The target is a DUF4168 domain-containing protein from Rhodobacterales, possibly just one domain of the full protein. Its site is mostly helical, mixing acidic and polar side chains with hydrophobic patches, and the binder is a nanobody of 122 residues. Every structure and outcome here is computed, and none has been confirmed by experiment.

The target sequence is: MPNAKMFTTALTALTIAVAPVATLPAMAQQSTAQAEISDTELDAFVVAFEDVIAIEQEYGTRLQDVTDEAEKQALINEAQAEITQAVEEAPDIEVDRYVEILEIAQADPDLQAKLTSRLQN

The starting nanobody is: QVQLQESGGGLVQPGGSLRLSCSASGSLFTPIVMGWYRQALGKQRELVANITRGGRTRYIDSVKGRFTISRDNAKNMVYLQMNSLKPEDTAVYFCNALQLVFGKPFELEDYWGQGTQVTVSS

Structure prediction before any mutation:
Amino acid sequence: MPNAKMFTTALTALTIAVAPVATLPAMAQQSTAQAEISDTELDAFVVAFEDVIAIEQEYGTRLQDVTDEAEKQALINEAQAEITQAVEEAPDIEVDRYVEILEIAQADPDLQAKLTSRLQN
Amino acid sequence: QVQLQESGGGLVQPGGSLRLSCSASGSLFTPIVMGWYRQALGKQRELVANITRGGRTRYIDSVKGRFTISRDNAKNMVYLQMNSLKPEDTAVYFCNALQLVFGKPFELEDYWGQGTQVTVSS
Repeated sequence: MPNAKMFTTALTALTIAVAPVATLPAMAQQSTAQAEISDTELDAFVVAFEDVIAIEQEYGTRLQDVTDEAEKQALINEAQAEITQAVEEAPDIEVDRYVEILEIAQADPDLQAKLTSRLQN
Repeated sequence: QVQLQESGGGLVQPGGSLRLSCSASGSLFTPIVMGWYRQALGKQRELVANITRGGRTRYIDSVKGRFTISRDNAKNMVYLQMNSLKPEDTAVYFCNALQLVFGKPFELEDYWGQGTQVTVSS
């Protein structure tokens, strides 16, 4: 039986483009509205998220043999473009909404549980 | 505890075809991604193709147009149809299933079969 292996998801790659707002000067107060996220949106998010993970598997393989830093960076840029396109093409969810759900999920245990349940079934 | 079992490997002449099958058992969940990797002698294991629960597929360039991955979620099966086989396709082929780690949101765990040998004889 092969060893279990932890895999870093595109959550990290996509969220790199979204900085936490809380580190700005004290004047940048944002009301954190608990946006109601519908079952339809959760289903759409999960489909897009799974597509992103499949892209990460492909690029993980392509990157394992690359030693040149310029080539590595080019492949990372290509992966990010592929991920963006997959989310853009995903049915029933816009890219901005996908990113918003990712951000909310980082700090909302109830949303994490709803997404995890869908990803497990 | 997911167990993967491959079948369908063997010896084939260049230009021939093989169909690999993999069953996943012991999972309470349908894996979010299933796929095939291969490892040739002296090389690192590489992805060949993967497929999501919704049926979106990806292939490495060297097999596009020759290999087709498919999946039956009701039976937890994944298949790899390999056509126009070449000597460079010779490798051990491993079934892979990607699943969430129980109790840890957004953490993924790979499960692997024991592999099936594909040999394309010159």

Numbering runs sequentially along each chain and follows no antibody scheme. At the start, the binder's CDR2 loop faces target Glu50, Asp51 and Glu58, its CDR1 reaches target Glu50, Leu119 and Gln120, and its CDR3 lies along the target's last helix. Each variant makes substitutions in the template, meaning the best binder so far.

Does Leu108→Val help or harm predicted binding? Neither, really. The CDR3 leucine rests against target Ile53, whereas the shorter valine only grazes target Met6 and Phe7. Binder Val33 meanwhile picks up target Ala54, so the lost contact may be either minor or compensated. The template keeps its leucine.

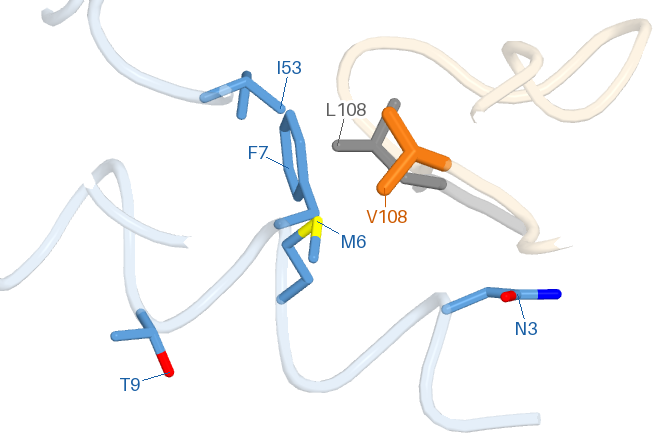
Leu108→Val is shown near target Met6, Phe7 and Ile53, with the old side chain gray, the new one orange and target residues blue. Here and below, any dashes link polar atoms that lie close in one sampled model; the discussion ignores those that don't recur across predictions.

Does Asp110→His leave predicted binding unchanged? No, it goes down. This CDR3 aspartate only brushes target Asn3, Ala4, Lys5 and Gln57. Histidine settles against that glutamine, and binder Arg53 adds packing with target Glu50. These contacts do not explain the decline, and the aspartate stays.

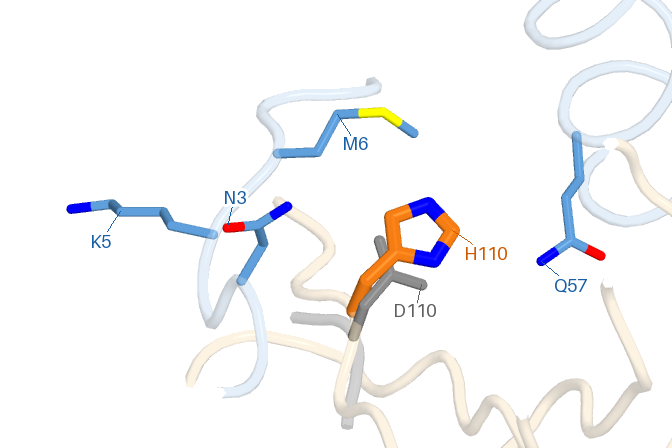
Asp110→His is shown with target Asn3, Lys5, Met6 and Gln57.

Is Arg53→Glu a predicted upgrade over the template? No, it's a downgrade. From CDR2, arginine forms a salt bridge with target Glu50 and hydrogen bonds to the backbone of target Arg118 and Asn121. Glutamate loses these and puts one negative charge beside another, which probably accounts for the setback. Binder Thr52 gains contact with target Glu50, but binder Phe106 leaves target Leu119. Arginine is retained.

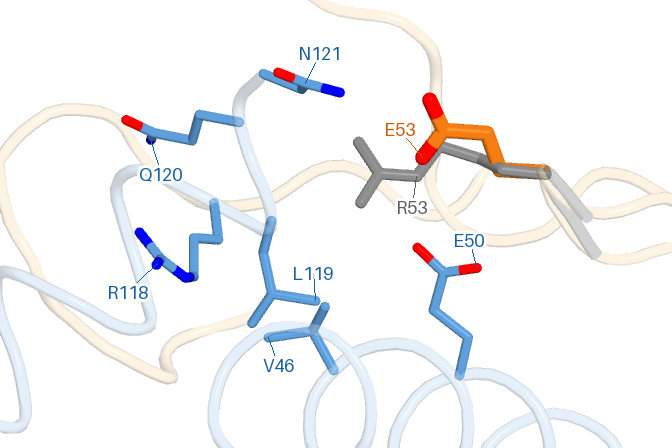
Arg53→Glu appears beside target Glu50, Arg118 and Asn121.

Does Leu100→Ala improve modelled recognition of the target? Yes, recognition improves. The CDR3 leucine lies across target Thr116, Leu119 and Gln120, and alanine keeps only Leu119 of the three. Two hydrogen bonds involving backbone appear, however, from binder Thr30 to target Asn121 and from binder Val101 to target Gln120. A smaller side chain may let the loops settle around the end of the target chain. This variant becomes the template.

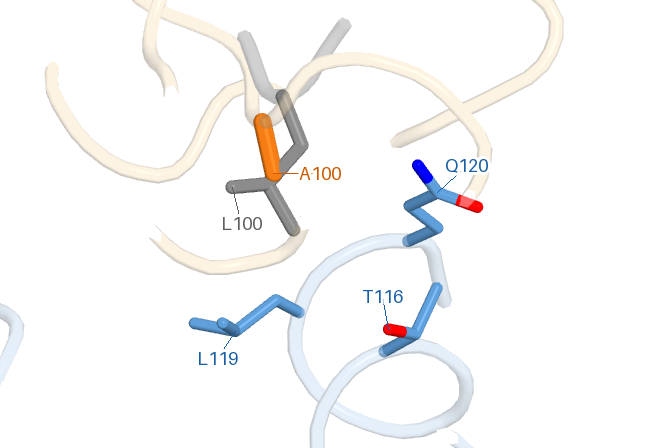
Leu100→Ala is drawn with target Thr116, Leu119 and Gln120.

Would Val33→Thr be expected to bind better or worse than the template? Neither; about the same. Threonine resembles valine in shape, so this CDR1 position still touches target Ala54 while adding a hydrogen bond to target Gln57. Binder Phe106 loses its contact with target Phe49. That loss, or the cost of taking a hydroxyl out of water, may cancel the gain. Valine stays.

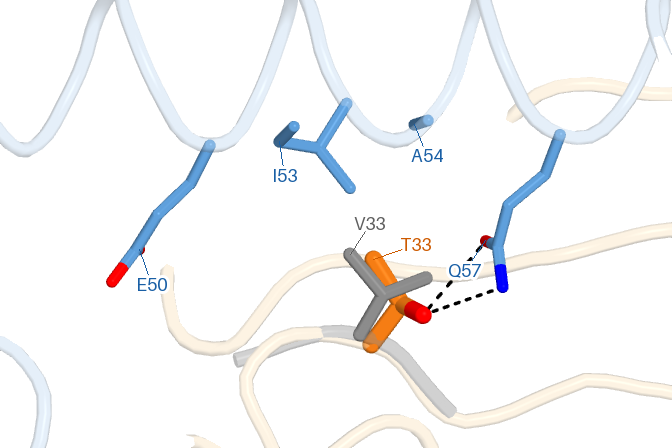
Val33→Thr is shown among target Glu50, Ile53, Ala54 and Gln57.

How does Arg56→Trp + Pro105→Ala stack up against the template on predicted binding? Behind it. In CDR2, tryptophan gives up arginine's salt bridges to target Asp51 and Glu89 and spreads over target Asp51, Ala54, Ile55 and Ala86. In CDR3, alanine trades proline's packing against target Gln112 for a backbone hydrogen bond to target Thr116, and nearby binder residues gain contacts with the target's N-terminal stretch. Lost charge pairing or lost loop stiffness could be responsible, but the two cannot be separated. Both substitutions are dropped.

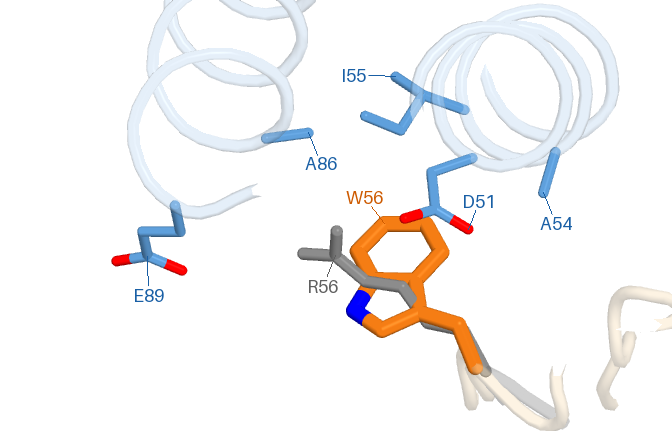
Arg56→Trp is shown with target Asp51, Ala54, Ile55, Ala86 and Glu89.

Put plainly, is Ile32→Phe predicted to help or harm binding? It harms. The CDR1 isoleucine sits against target Glu50 and Ile53, and the larger ring also reaches target Phe49 and Leu119. Other binder residues gain contacts with target Gln57, but the hydrogen bonds from binder Thr30 and Val101 to the target's tail disappear. The added bulk may disturb how the loops sit, and the template is unchanged.

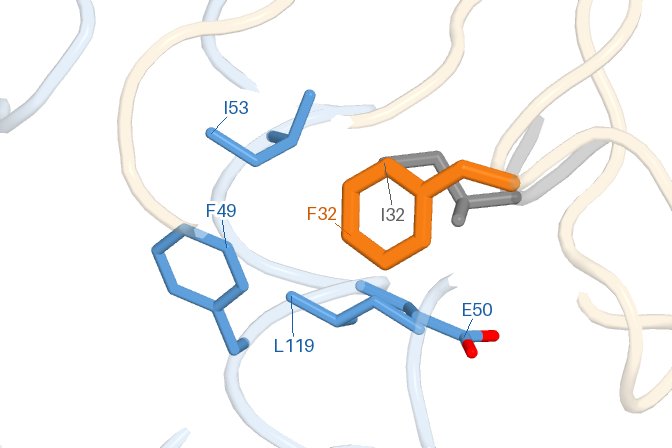
Ile32→Phe appears among target Phe49, Glu50, Ile53 and Leu119.

Does Leu98→Phe leave computed binding where it is? No, it falls. This CDR3 leucine skims target Ile53 and Gln57, while phenylalanine presses more fully on the glutamine. A rigid aromatic ring may suit that polar neighbour poorly, though the contacts give no clear cause. Leucine is kept.

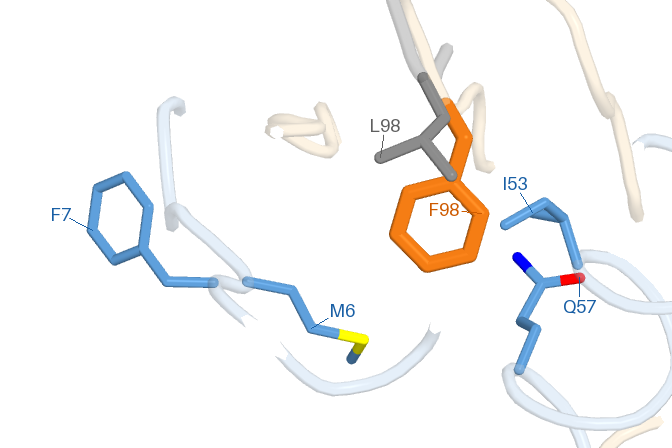
Leu98→Phe is drawn with target Met6, Phe7, Ile53 and Gln57.

Is Arg56→Glu + Gly103→Ala an upgrade in predicted binding? No, it's a downgrade. The binder shifts on the target, and its CDR2 position 56 exchanges salt bridges to target Asp51 and Glu89 for a backbone hydrogen bond to target Gln64. The CDR3 glycine lightly touches target Thr116 and Gln120, whereas alanine finds no lasting partner. Binder Thr30 also loses its bond to target Asn121. Reversing a charge beside an acidic patch is a plausible cause, but the alanine may contribute. Neither is carried forward.

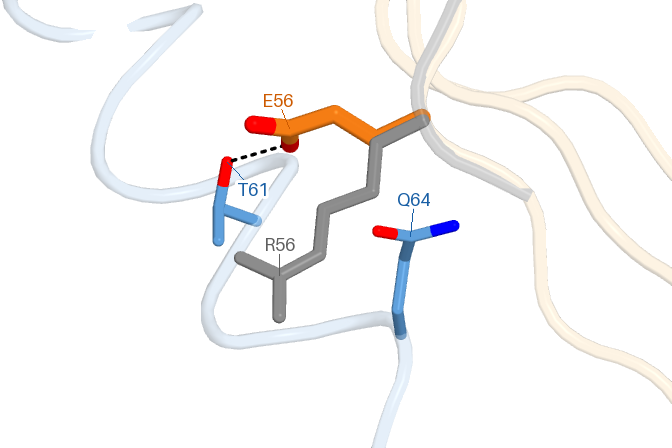
Arg56→Glu is shown with target Thr61 and Gln64, the old binder laid onto the new pose.

Does Ile32→Val improve predicted recognition? No; it is essentially unaffected. One carbon shorter, valine keeps this CDR1 position against target Glu50 and lets go of target Ile53. A compact, branched hydrophobic side chain appears sufficient here. With no advantage to the change, isoleucine remains.

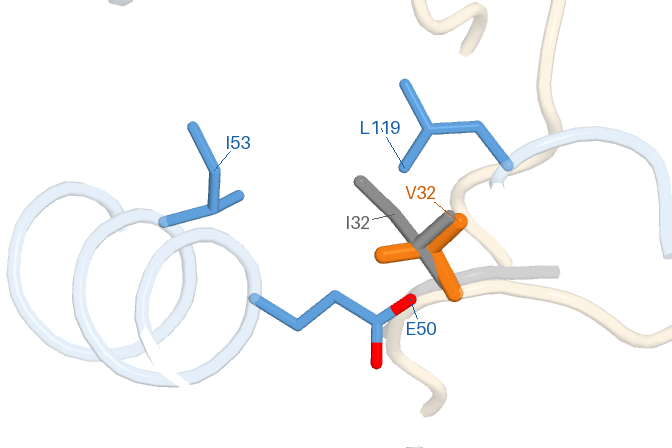
Ile32→Val appears beside target Glu50, Ile53 and Leu119.

Would Arg53→Leu be expected to bind better or worse than the template? Far worse. Leucine can make neither the salt bridge to target Glu50 nor the hydrogen bond to the backbone of target Arg118, and it scarcely reaches either residue. Binder Thr30 loses its bond to target Asn121, and new contacts from binder Gly54, Ala100 and Pro105 fail to compensate. Since a neutral replacement also suffers, arginine's own interactions seem to matter, although the contacts do not explain why the drop is so steep. Arginine stays.

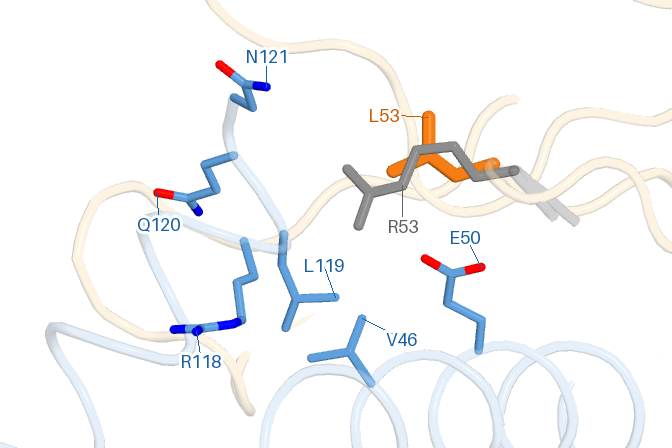
Arg53→Leu is drawn with target Glu50, Arg118 and Asn121.

How does Phe106→Leu compare with the template on modelled binding? It comes out ahead. The CDR3 phenylalanine occupies a hydrophobic patch formed by target Phe49, Leu102, Ala105 and Leu115. Leucine lies against target Phe45, Phe49 and Leu102, while binder Leu98 gains target Gln57 and binder Pro105 takes up target Leu115. A smaller, more flexible hydrophobic group probably fits this patch more comfortably. This variant is the new template.

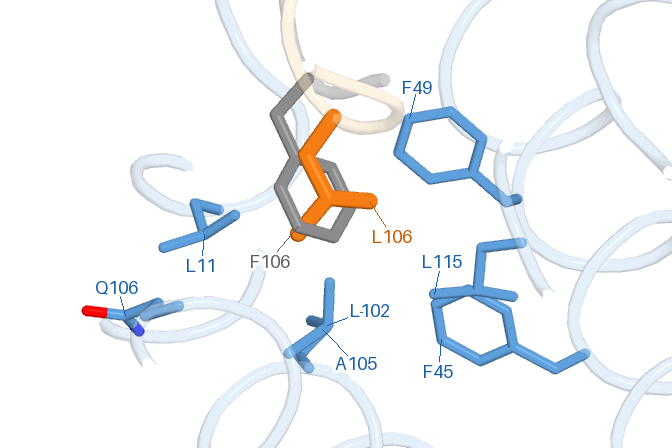
Phe106→Leu is shown among target Phe45, Phe49, Leu102, Ala105 and Leu115.

Does Asp110→Gln help or harm computed binding? Neither, really. Where the CDR3 aspartate hovers at the edge of the target's N-terminal stretch, glutamine makes a backbone-to-backbone hydrogen bond with target Lys5 and leans on target Phe7. Binder Ala100 loses target Leu119, perhaps offsetting those gains. The template keeps aspartate.

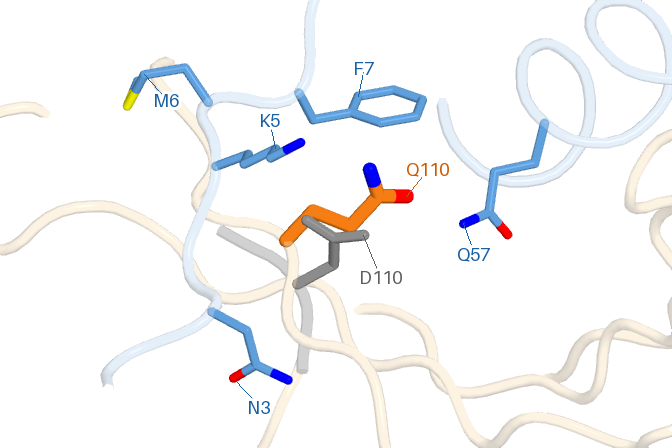
Asp110→Gln appears with target Asn3, Lys5, Met6 and Phe7.

Does Ile32→His + Ala100→Leu leave predicted binding unchanged? No, it drops sharply. Histidine preserves the CDR1 contacts with target Glu50 and Leu119 and adds a hydrogen bond to the glutamate. In CDR3, leucine again covers target Thr116, Leu119 and Gln120, but without alanine's backbone bond to the last of these. Although binder Leu106 gains a bond to target Thr116, binder Arg53 loses its bond to target Arg118, and binder Pro105 leaves target Leu115 and Thr116. Leucine has already fared worse than alanine here, so it probably contributes, while histidine's share is unknown. Both are discarded.

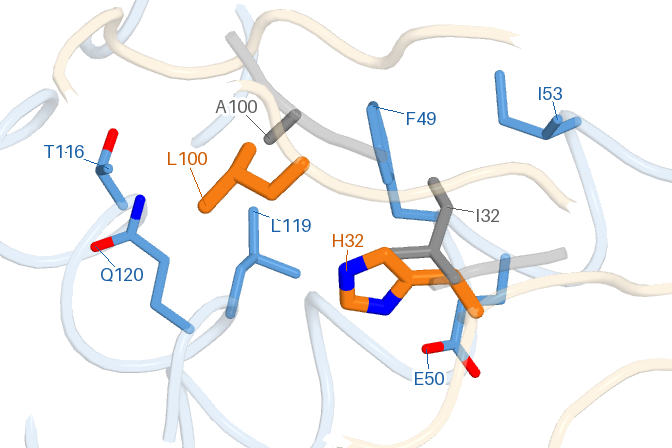
Ile32→His + Ala100→Leu is drawn with target Glu50, Thr116, Leu119 and Gln120.

Is Arg53→Lys a predicted upgrade over the template? No, it's a sideways move. Lysine preserves the CDR2 salt bridge to target Glu50 and the hydrogen bonds to the backbone of target Arg118 and Asn121, adding one to target Leu119. Binder Glu109 also pairs with target Lys5. Set beside glutamate and leucine, this suggests that the position needs a long, positively charged hydrogen bond donor. Arginine already supplies that and remains.

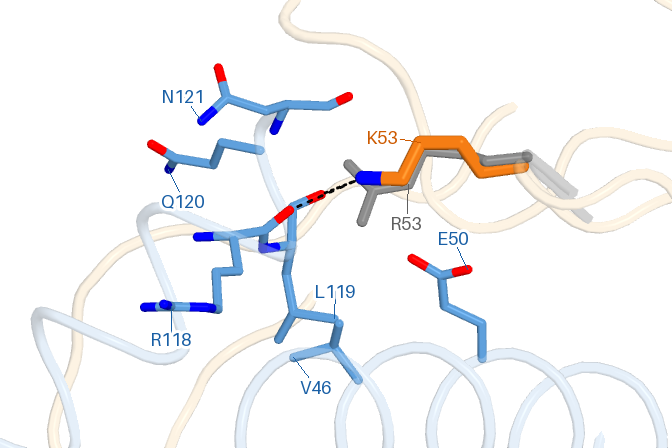
Arg53→Lys is shown beside target Glu50, Arg118, Leu119 and Asn121.

Does Leu106→Ser + Tyr111→Leu improve modelled recognition? No, recognition worsens. Serine abandons target Phe45, Phe49 and Leu102 for a backbone bond with target Met6 and a contact with target Phe7. Binder Asn96 and Leu98 lose target Gln57, and binder Thr52 loses target Glu50. Binder position 111, also in CDR3, has no consistent contact before or after. Emptying the hydrophobic patch is the likelier cause, though the tyrosine could matter to the loop's shape. Neither substitution is kept.

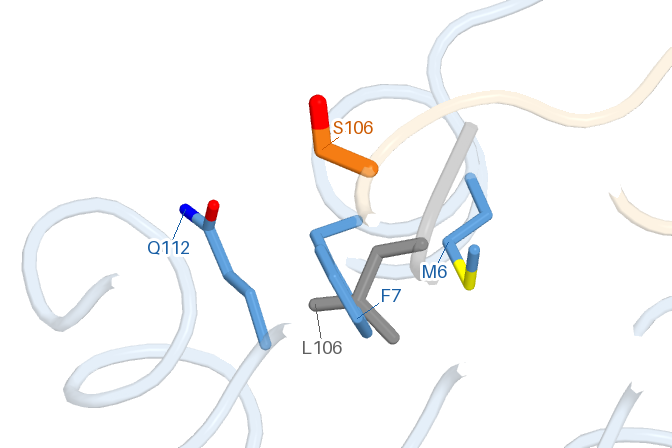
Leu106→Ser is shown with target Met6, Phe7 and Gln112, the old binder laid onto the new pose.

Would Val101→Gly + Pro105→Val be expected to bind better or worse than the template? Worse. At CDR3 position 101, glycine turns a glancing contact with target Gln120 into a backbone hydrogen bond. At binder position 105, proline touches target Gln112, Leu115 and Thr116, whereas valine holds only the leucine. Reduced packing may matter, and both substitutions could loosen the loop, so neither can be singled out. The template stands.

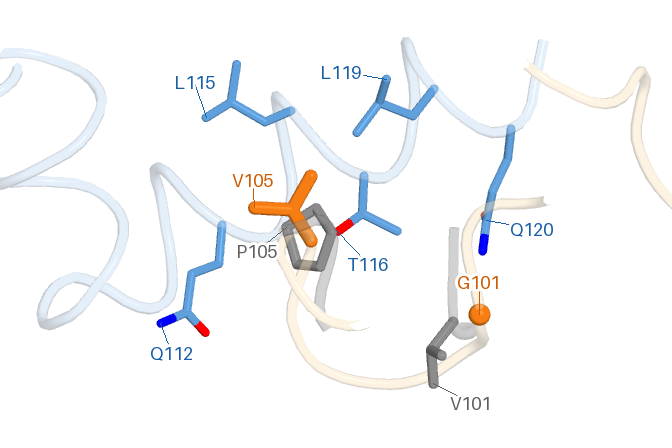
Val101→Gly + Pro105→Val appears with target Gln112, Leu115, Thr116 and Gln120.

How does Phe29→Asn + Phe102→Pro stack up against the template on predicted binding? Ahead of it. Both phenylalanines, one in CDR1 and one in CDR3, rest on target Gln120, and so do their replacements. Binder Leu106 additionally reaches target Ala105. Asparagine may better suit a polar neighbour, and proline may steady the loop, but the contacts change little and neither earns the credit alone. Both enter the template.

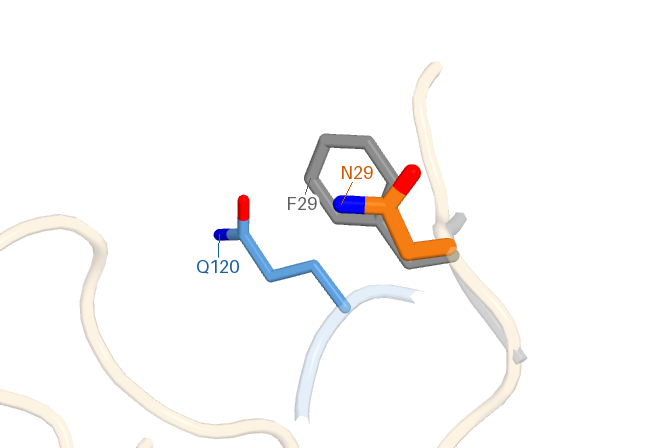
Phe29→Asn is drawn beside target Gln120.

That variant is the best design overall. It carries Phe29→Asn + Leu100→Ala + Phe102→Pro + Phe106→Leu and is predicted to bind far better than the starting nanobody, with a confidently modelled interface.

Its sequence is: QVQLQESGGGLVQPGGSLRLSCSASGSLNTPIVMGWYRQALGKQRELVANITRGGRTRYIDSVKGRFTISRDNAKNMVYLQMNSLKPEDTAVYFCNALQAVPGKPLELEDYWGQGTQVTVSS

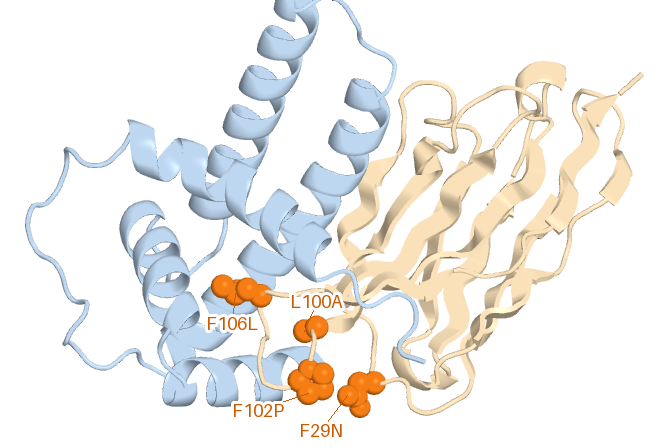
The whole final complex is shown with the target pale blue, the binder pale orange and the side chains that differ from the start as orange spheres.

What, then, does this target want from a binder? The predictions favor positive charge facing its acidic helix, most clearly arginine or lysine at binder position 53, linking target Glu50 to the backbone of the target's tail. Binder Arg56 pairs with target Asp51 and seems worth keeping, though it is only ever replaced alongside another substitution. Binder Arg58 pairs with target Glu58 and Glu82, binder Tyr37, Asn50 and Asn96 hydrogen bond to target Gln57, and the binder's framework meets target Thr61 and Gln64, but no variant substitutes these binder residues.

Elsewhere, the predictions favor modest size. On the binder, that means leucine at 106 for the patch around target Phe45, Phe49 and Leu102, alanine at 100 against target Leu119, and isoleucine or valine at 32. They also favor binder Asn29 and Pro102 together beside target Gln120, and probably binder Pro105 against target Gln112 and Leu115. The binder choices to avoid are glutamate or leucine at 53, aromatic rings at 32 and 98, leucine at 100, histidine at 110 and, probably, a small polar residue at 106. Across this site, matched charges and side chains that fit do more for predicted binding than added bulk.